# A minibinder against RusA, swap by swap

The binder covers a two-part surface on the crossover junction endodeoxyribonuclease RusA from Planctomycetota. One part is the edge of a β-sheet, where backbone groups are available for hydrogen bonding. The other is a neighboring loop near the C-terminus, rich in nonpolar side chains.

Target sequence: MVMMLAYPPSVNHYWRHYRGRTVISREGRAFRKNVCALLGGGGPRKPPSGGRIALAMDAFPPDRRRRDLDNIQKPVLDALEHAGVYQDDSQIDLLVTRRREVVPGGRLEVDVTPLPLHRCPICGAGLN

Starting minibinder, 65 residues: WERFPEGYDYGVWVIIWEDENGKRYEIIVRATRSGQDWVQVLVNSLRERGYRILSIRARFFRRPQ

Every structure and every statement about binding here comes from computational prediction, not from measurement.

In the starting model, the binder's second strand and the loop after it, from E26 to T32, pair with the target's backbone between D93 and R99. The binder's helix lays W38, V41, L42 and S45 against the target's C-terminal loop. Each step makes one or more swaps in the binder and is compared with the reference, the best design so far.

## Step 1: L42W

L42, on the binder's helix, rests against target I122 and C123. Tryptophan here is disfavored by the calculation, and the starting design remains the reference. The variant cannot be placed reliably on the target, so its contacts are unknown. The indole may be too bulky for this spot.

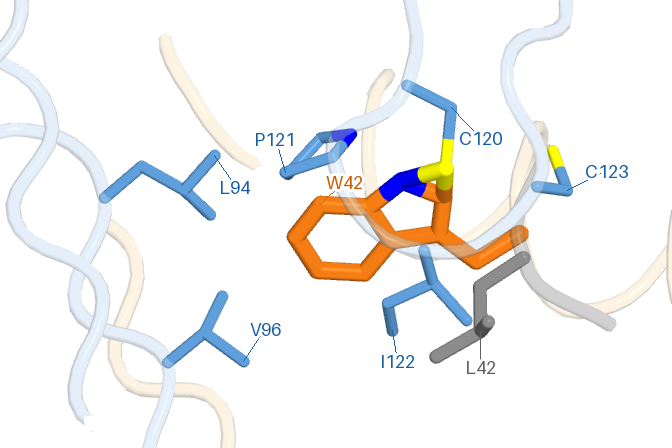
L42W beside target C120, P121, I122 and C123, with the old side chain in gray, the new one in orange and target residues in blue. In every panel, a dashed line is a polar contact in that particular model; the text follows the consensus of the predictions, so the two can differ.

## Step 2: L42F

The same leucine, next to target I122 and C123, now becomes phenylalanine. This swap is predicted to strengthen binding and enters the reference. F42 keeps both partners, binder W38 gains target P121, and binder R49 loses its hydrogen bond to the backbone of target C123. A single ring plausibly fits the nonpolar loop well without the bulk of tryptophan.

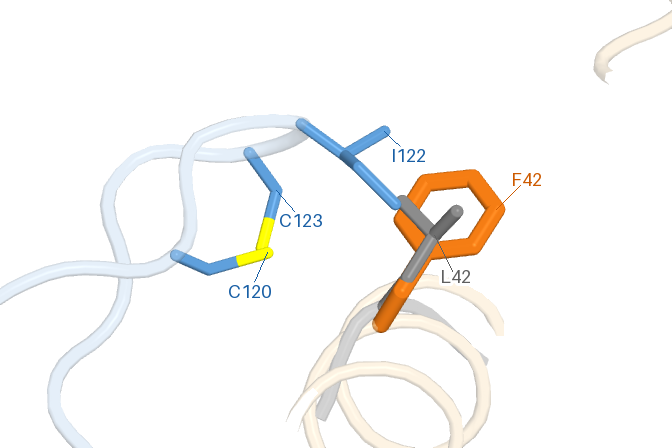
L42F with target C120, I122 and C123.

## Step 3: I27R and R30K

On the binder's pairing strand, I27 touches target R98 and I122, while R30 lies against target L95 and hydrogen-bonds to it through the backbone. The result is a large predicted loss, and neither swap is kept. No dependable pose emerges. An arginine near target R98 could bring charge repulsion, though the two swaps are not tested separately.

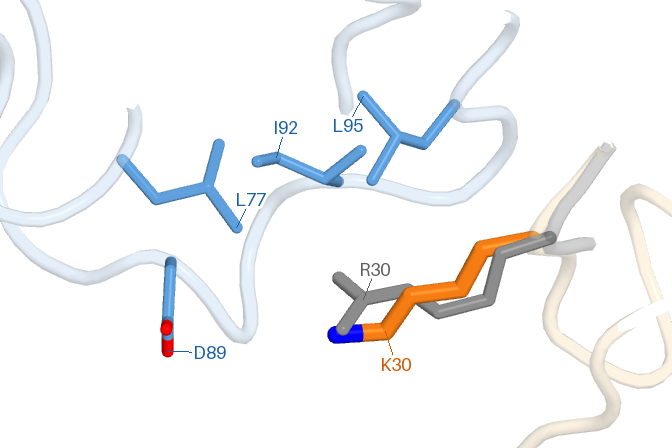
R30K among target L77, D89, I92 and L95.

## Step 4: V41M and F42W

Binder V41 meets target A125 and L127, and its neighbor F42 meets target I122 and C123. The variant ranks far lower than the reference. M41 retains only target L127, and W42 trades target C123 for C120. Elsewhere, binder I27 loses target I122 and binder S34 loses a hydrogen bond to target D93. Enlarging adjacent helix residues probably disturbs how the binder sits against the loop.

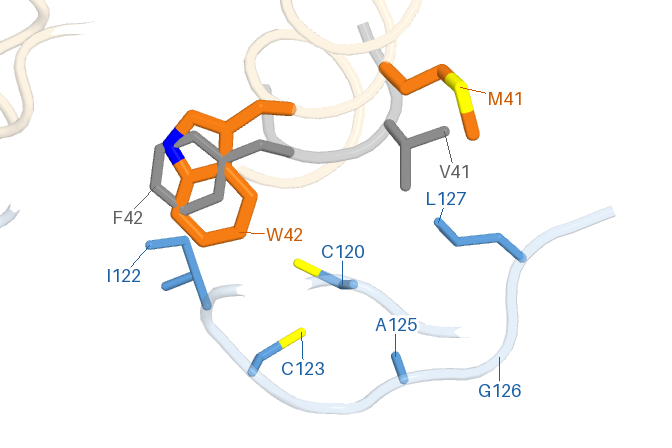
F42W and V41M facing target C120, I122, C123, A125 and L127.

## Step 5: D37V and W38E

Binder D37 only grazes target L127, whereas W38 nestles among target L94, L117, R119, C120, P121 and L127. Together the swaps are predicted to diminish binding, so the reference stands. V37 finds no lasting partner, and E38 holds only target L94, L117 and L127. The likely cost is replacing a broad aromatic surface with a smaller, charged group in largely nonpolar surroundings.

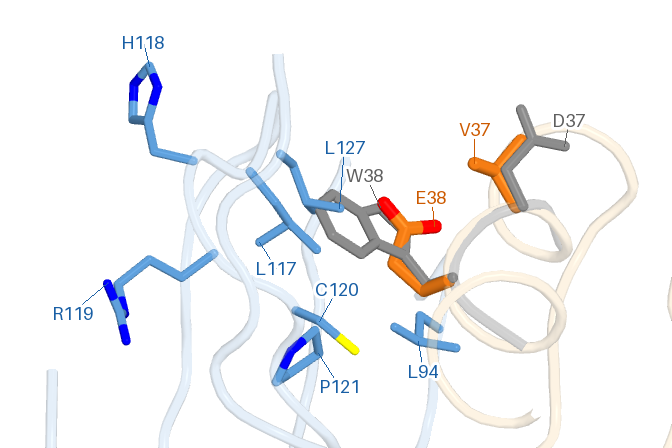
W38E and D37V near target L94, L117, R119, C120 and L127.

## Step 6: W1L and V29I

Binder W1 sits in a loop with no stable target contact, and V29, on the pairing strand, touches target V96. The calculation strongly favors the pair, and both swaps are carried forward. L1 also lacks a stable contact. I29 keeps target V96 and reaches I122, while binder I27 gains target V96. The extra carbon may knit the target's strand and loop into one nonpolar cluster with the binder, although W1L could contribute indirectly.

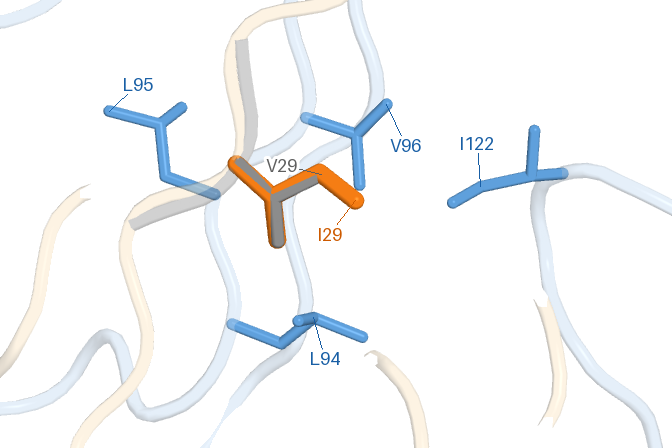
V29I with target L94, L95, V96 and I122.

## Step 7: R30P and G35A

Binder R30 pairs with the backbone of target L95, and G35, in the helix, lightly brushes target D93 and L94. Binding is predicted to weaken sharply, and the swaps are dropped. The model offers no trustworthy arrangement of the complex. Proline lacks an amide hydrogen and restricts the backbone, so it probably disrupts strand pairing; the alanine may add crowding.

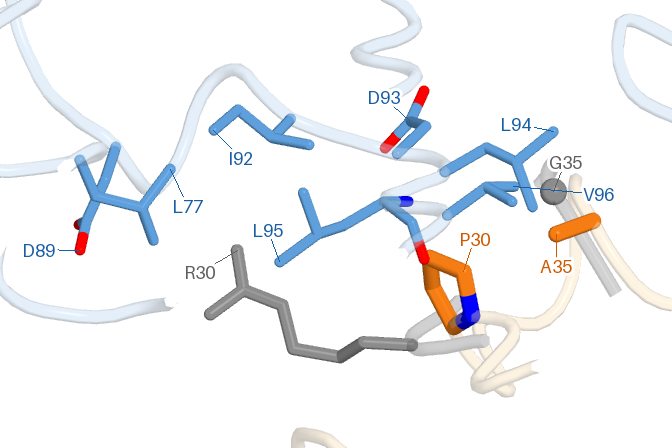
R30P and G35A, laid onto the reference pose, near target D93, L94, L95 and V96.

## Step 8: E26K and R30P

Binder E26 touches target L69 and forms both a salt bridge and a backbone hydrogen bond with target R99. Further along the strand, R30 pairs with target L95. This combination is heavily disfavored by the calculation and is set aside. Again the pose is unresolved. Proline is the suspect shared with step 7, and lysine would also put a positive charge beside target R99.

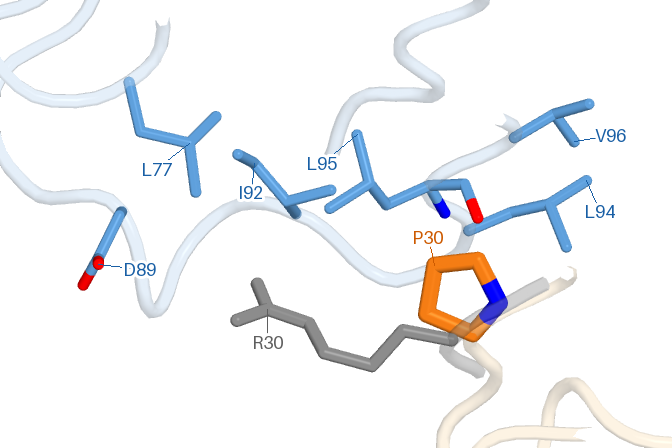
R30P, superimposed on the reference pose, with target L77, D89, I92 and L95.

## Step 9: F42I

Binder F42 lies against target I122 and C123. With isoleucine the design ranks about level, and the reference keeps phenylalanine. I42 shifts to target P121, and binder W38 gains target L115 and P116, while the binder's strand loses some packing, including that of I29 on target I122. These changes may offset each other, and a ring at position 42 appears not to be essential.

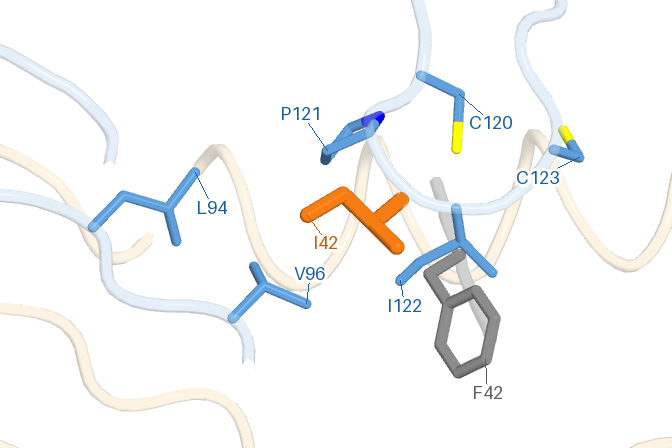
F42I beside target C120, P121, I122 and C123.

## Step 10: I27E

Binder I27 spans target V96, R98 and I122. Glutamate brings a predicted loss and is not adopted. E27 touches only target R98, and binder T32 loses a hydrogen bond to the backbone of target D93. Although the neighboring arginine is positive, no salt bridge appears, which suggests that nonpolar packing is worth more here than an opposite charge.

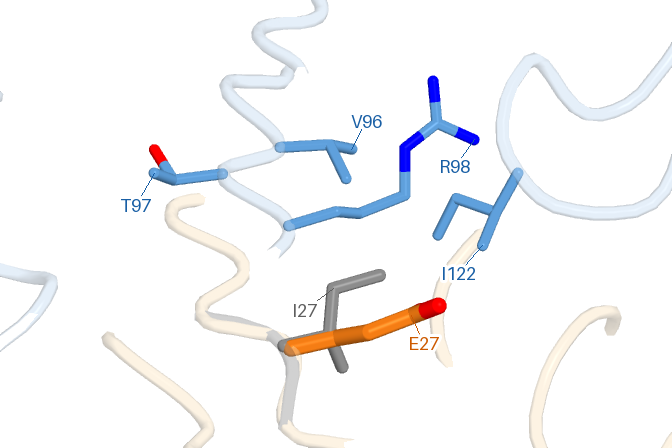
I27E with target V96, T97, R98 and I122.

## Step 11: F4I and I29M

F4, in a binder loop, has no persistent target partner, and I29 contacts target V96 and I122. The pair is predicted to boost binding, making this the new reference. I4 has no persistent partner either. M29 keeps only target V96, binder F42 adds target C120, and binder T32 loses a hydrogen bond to the backbone of target D93. These contacts do not readily explain the gain, and neither swap can take sole credit.

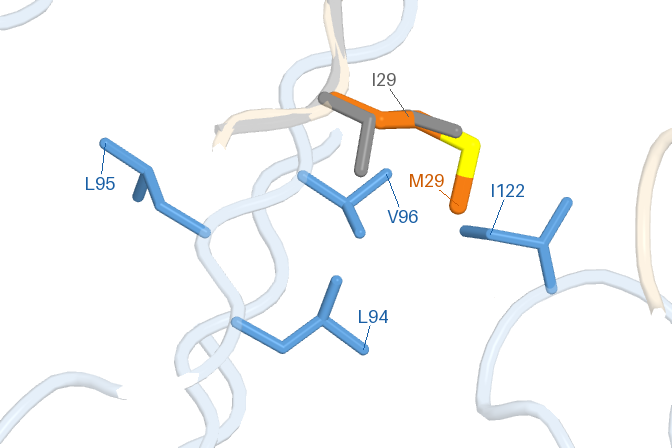
I29M alongside target L94, L95, V96 and I122.

## Step 12: I27T and R30K

Binder I27 sits against target V96, R98 and I122. In this reference, R30 forms a salt bridge with target D89 as well as pairing with target L95. The variant ranks lower and is discarded. T27 retains only target R98, while K30 preserves the pairing but not the salt bridge. The smaller, more polar threonine likely leaves the nonpolar patch poorly covered, though lysine may share the cost.

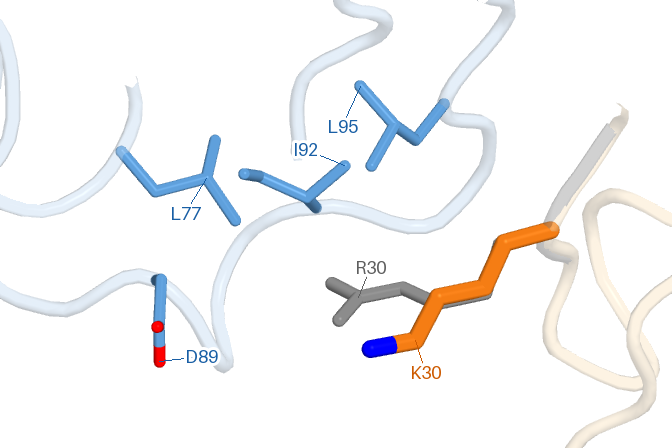
R30K near target L77, D89, I92 and L95.

## Step 13: V41Y

Binder V41 tucks against target A125 and L127. This single swap is predicted to weaken binding greatly, so valine stays. Y41 keeps target L127 but loses A125. Its helix neighbors also give ground: W38 loses target H118 and R119, and F42 loses target C120. The large ring seems to prevent the helix from settling closely against the loop.

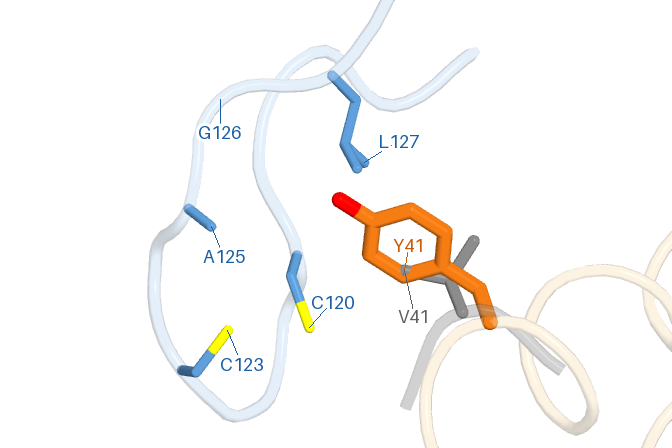
V41Y facing target C120, C123, A125, G126 and L127.

## Step 14: R30I and S34H

Binder R30 engages target D89 and L95, and S34, in the helix, hydrogen-bonds to target D93. Predicted binding is essentially unchanged, and the reference is retained. I30 gives up the salt bridge but keeps its packing and backbone bond with target L95. H34 touches target D93 without the hydrogen bond. Both polar side-chain interactions look replaceable, perhaps because new packing compensates.

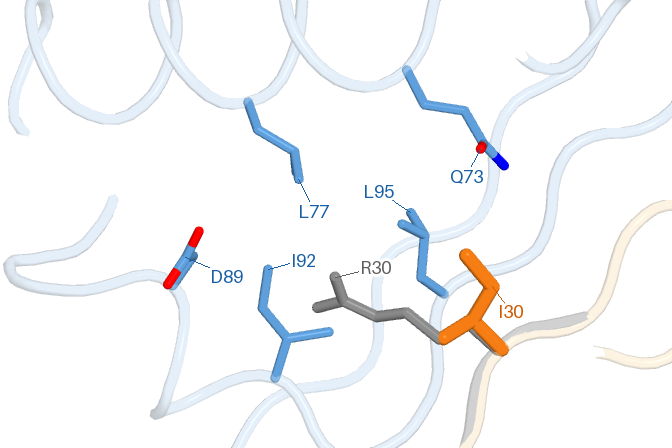
R30I among target Q73, L77, D89, I92 and L95.

## Step 15: E26F and F42V

Binder E26 contacts target L69 and holds R99 by a salt bridge and a backbone bond. On the helix, F42 covers target C120, I122 and C123. A large predicted loss follows, leaving the reference in place. F26 still touches target L69 and R99, but both polar links are gone, and V42 reaches only target P121. The pair probably loosens strand and helix at once.

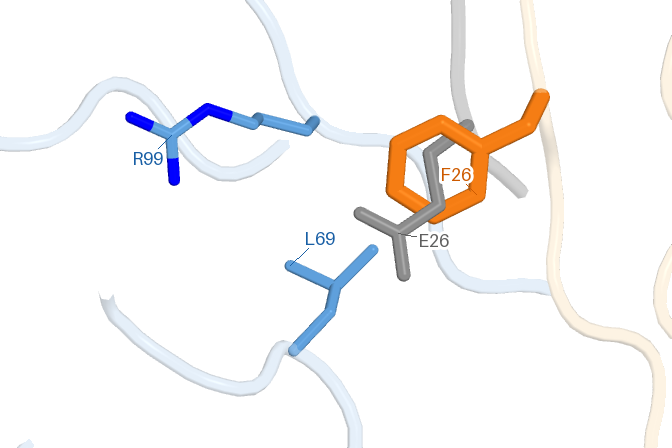
E26F with target L69 and R99.

## Step 16: I28H and V41L

Binder I28 leans on target L69 and D70 and pairs with the backbone of target T97, while V41 meets target A125 and L127. The calculation disfavors these swaps, and neither is carried forward. H28 loses target D70 but keeps its other partners, and L41 has the same partners as valine. A poorer fit of the polar imidazole is plausible, although leucine's added bulk may also matter.

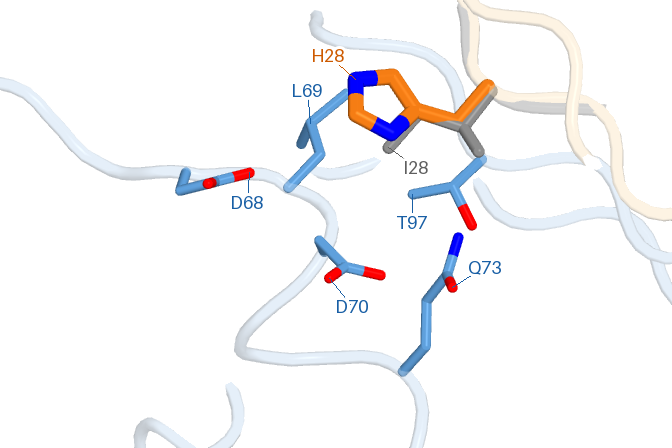
I28H beside target L69, D70, Q73 and T97.

## Step 17: E26W and I28T

Binder E26 and I28 both touch target L69. The first also bonds to target R99, and the second contacts target D70 and T97. The design ranks below the reference and is not kept. W26 merely skims target R98 and R99, and T28 retains only the backbone bond to target T97. A new salt bridge from binder R63 to target D89 apparently cannot make up for the contacts lost along the strand.

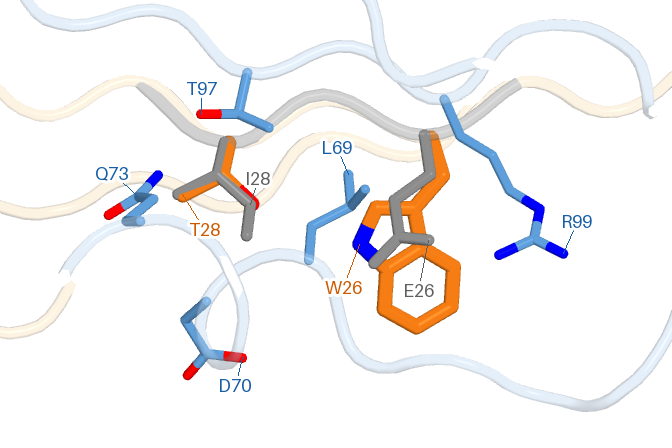
I28T and E26W with target L69, D70, T97 and R99.

## Step 18: R30S and S45F

Binder R30 bridges to target D89 and pairs with L95, while S45, on the helix, touches target C123. The calculation shows no clear preference, so the reference holds. S30 maintains the contacts with target L95 without the salt bridge, and F45 finds no partner beyond target C123. As in step 14, the backbone at position 30 seems to matter more than the charge.

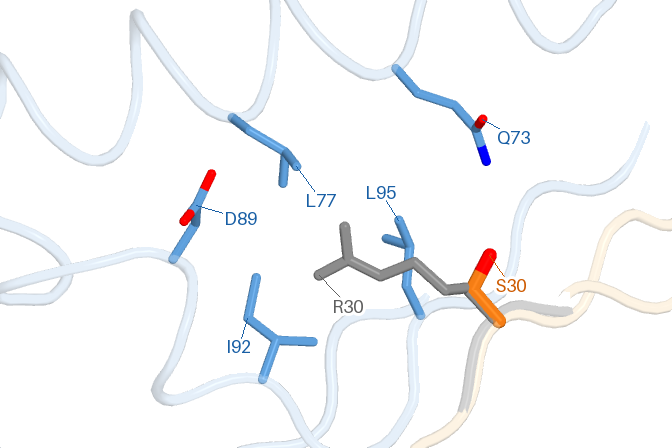
R30S near target Q73, L77, D89, I92 and L95.

## Step 19: I27Y and R30V

Binder I27 contacts target V96, R98 and I122, and R30 contacts target D89 and L95. The swaps are predicted to diminish binding and are left out. Y27 loses target V96, V30 keeps only its links to target L95, and binder F42 parts from target C120 and C123. Since isoleucine and serine are tolerated at position 30 in other pairs, the bulky tyrosine is the likelier cause.

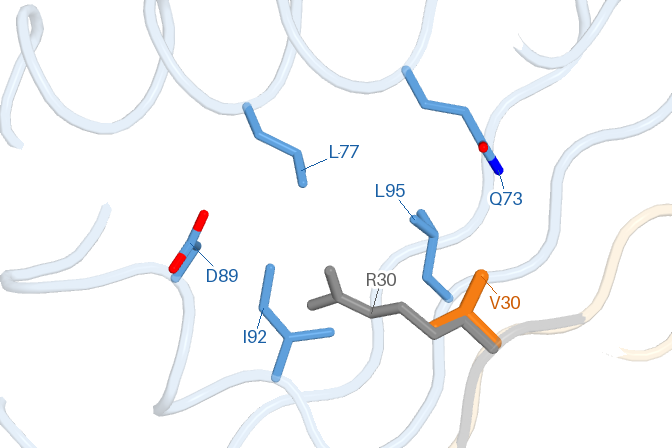
R30V with target Q73, L77, D89, I92 and L95.

## The final design and what the target wants

The best design is the reference from step 11, which carries W1L, F4I, V29M (by way of isoleucine) and L42F. In the predictions it ranks far higher than the start, and its interface is modelled with confidence.

Final sequence: LERIPEGYDYGVWVIIWEDENGKRYEIIMRATRSGQDWVQVFVNSLRERGYRILSIRARFFRRPQ

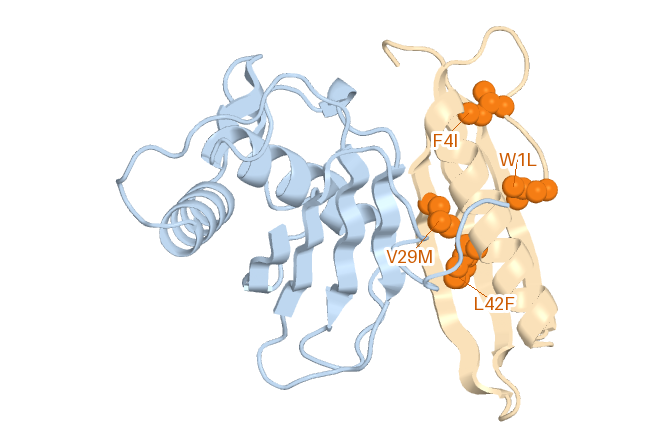
The whole final complex, with the target in pale blue, the binder in pale orange and side chains that differ from the start as orange spheres.

Along the sheet edge, the predictions favor unbroken backbone pairing of binder positions 26, 28, 30 and 32 with target R99, T97, L95 and D93, respectively. Glutamate suits position 26, opposite target R99, and isoleucine suits both 27 and 28. At 29, the favored designs place isoleucine or methionine on target V96, though each arrives with a second swap. Position 30 can do without its charge, but both proline variants are strongly disfavored.

Against the target's C-terminal loop, the predictions favor a binder helix with a broad tryptophan at 38, a compact valine at 41 and phenylalanine at 42, where isoleucine does about as well. Positions 34 and 45 appear more tolerant. Single swaps argue against glutamate at 27, tyrosine at 41 and tryptophan at 42. Paired swaps also suggest avoiding other polar or bulky residues at 27, polar residues at 28, an acid at 38 and the loss of the acid at 26.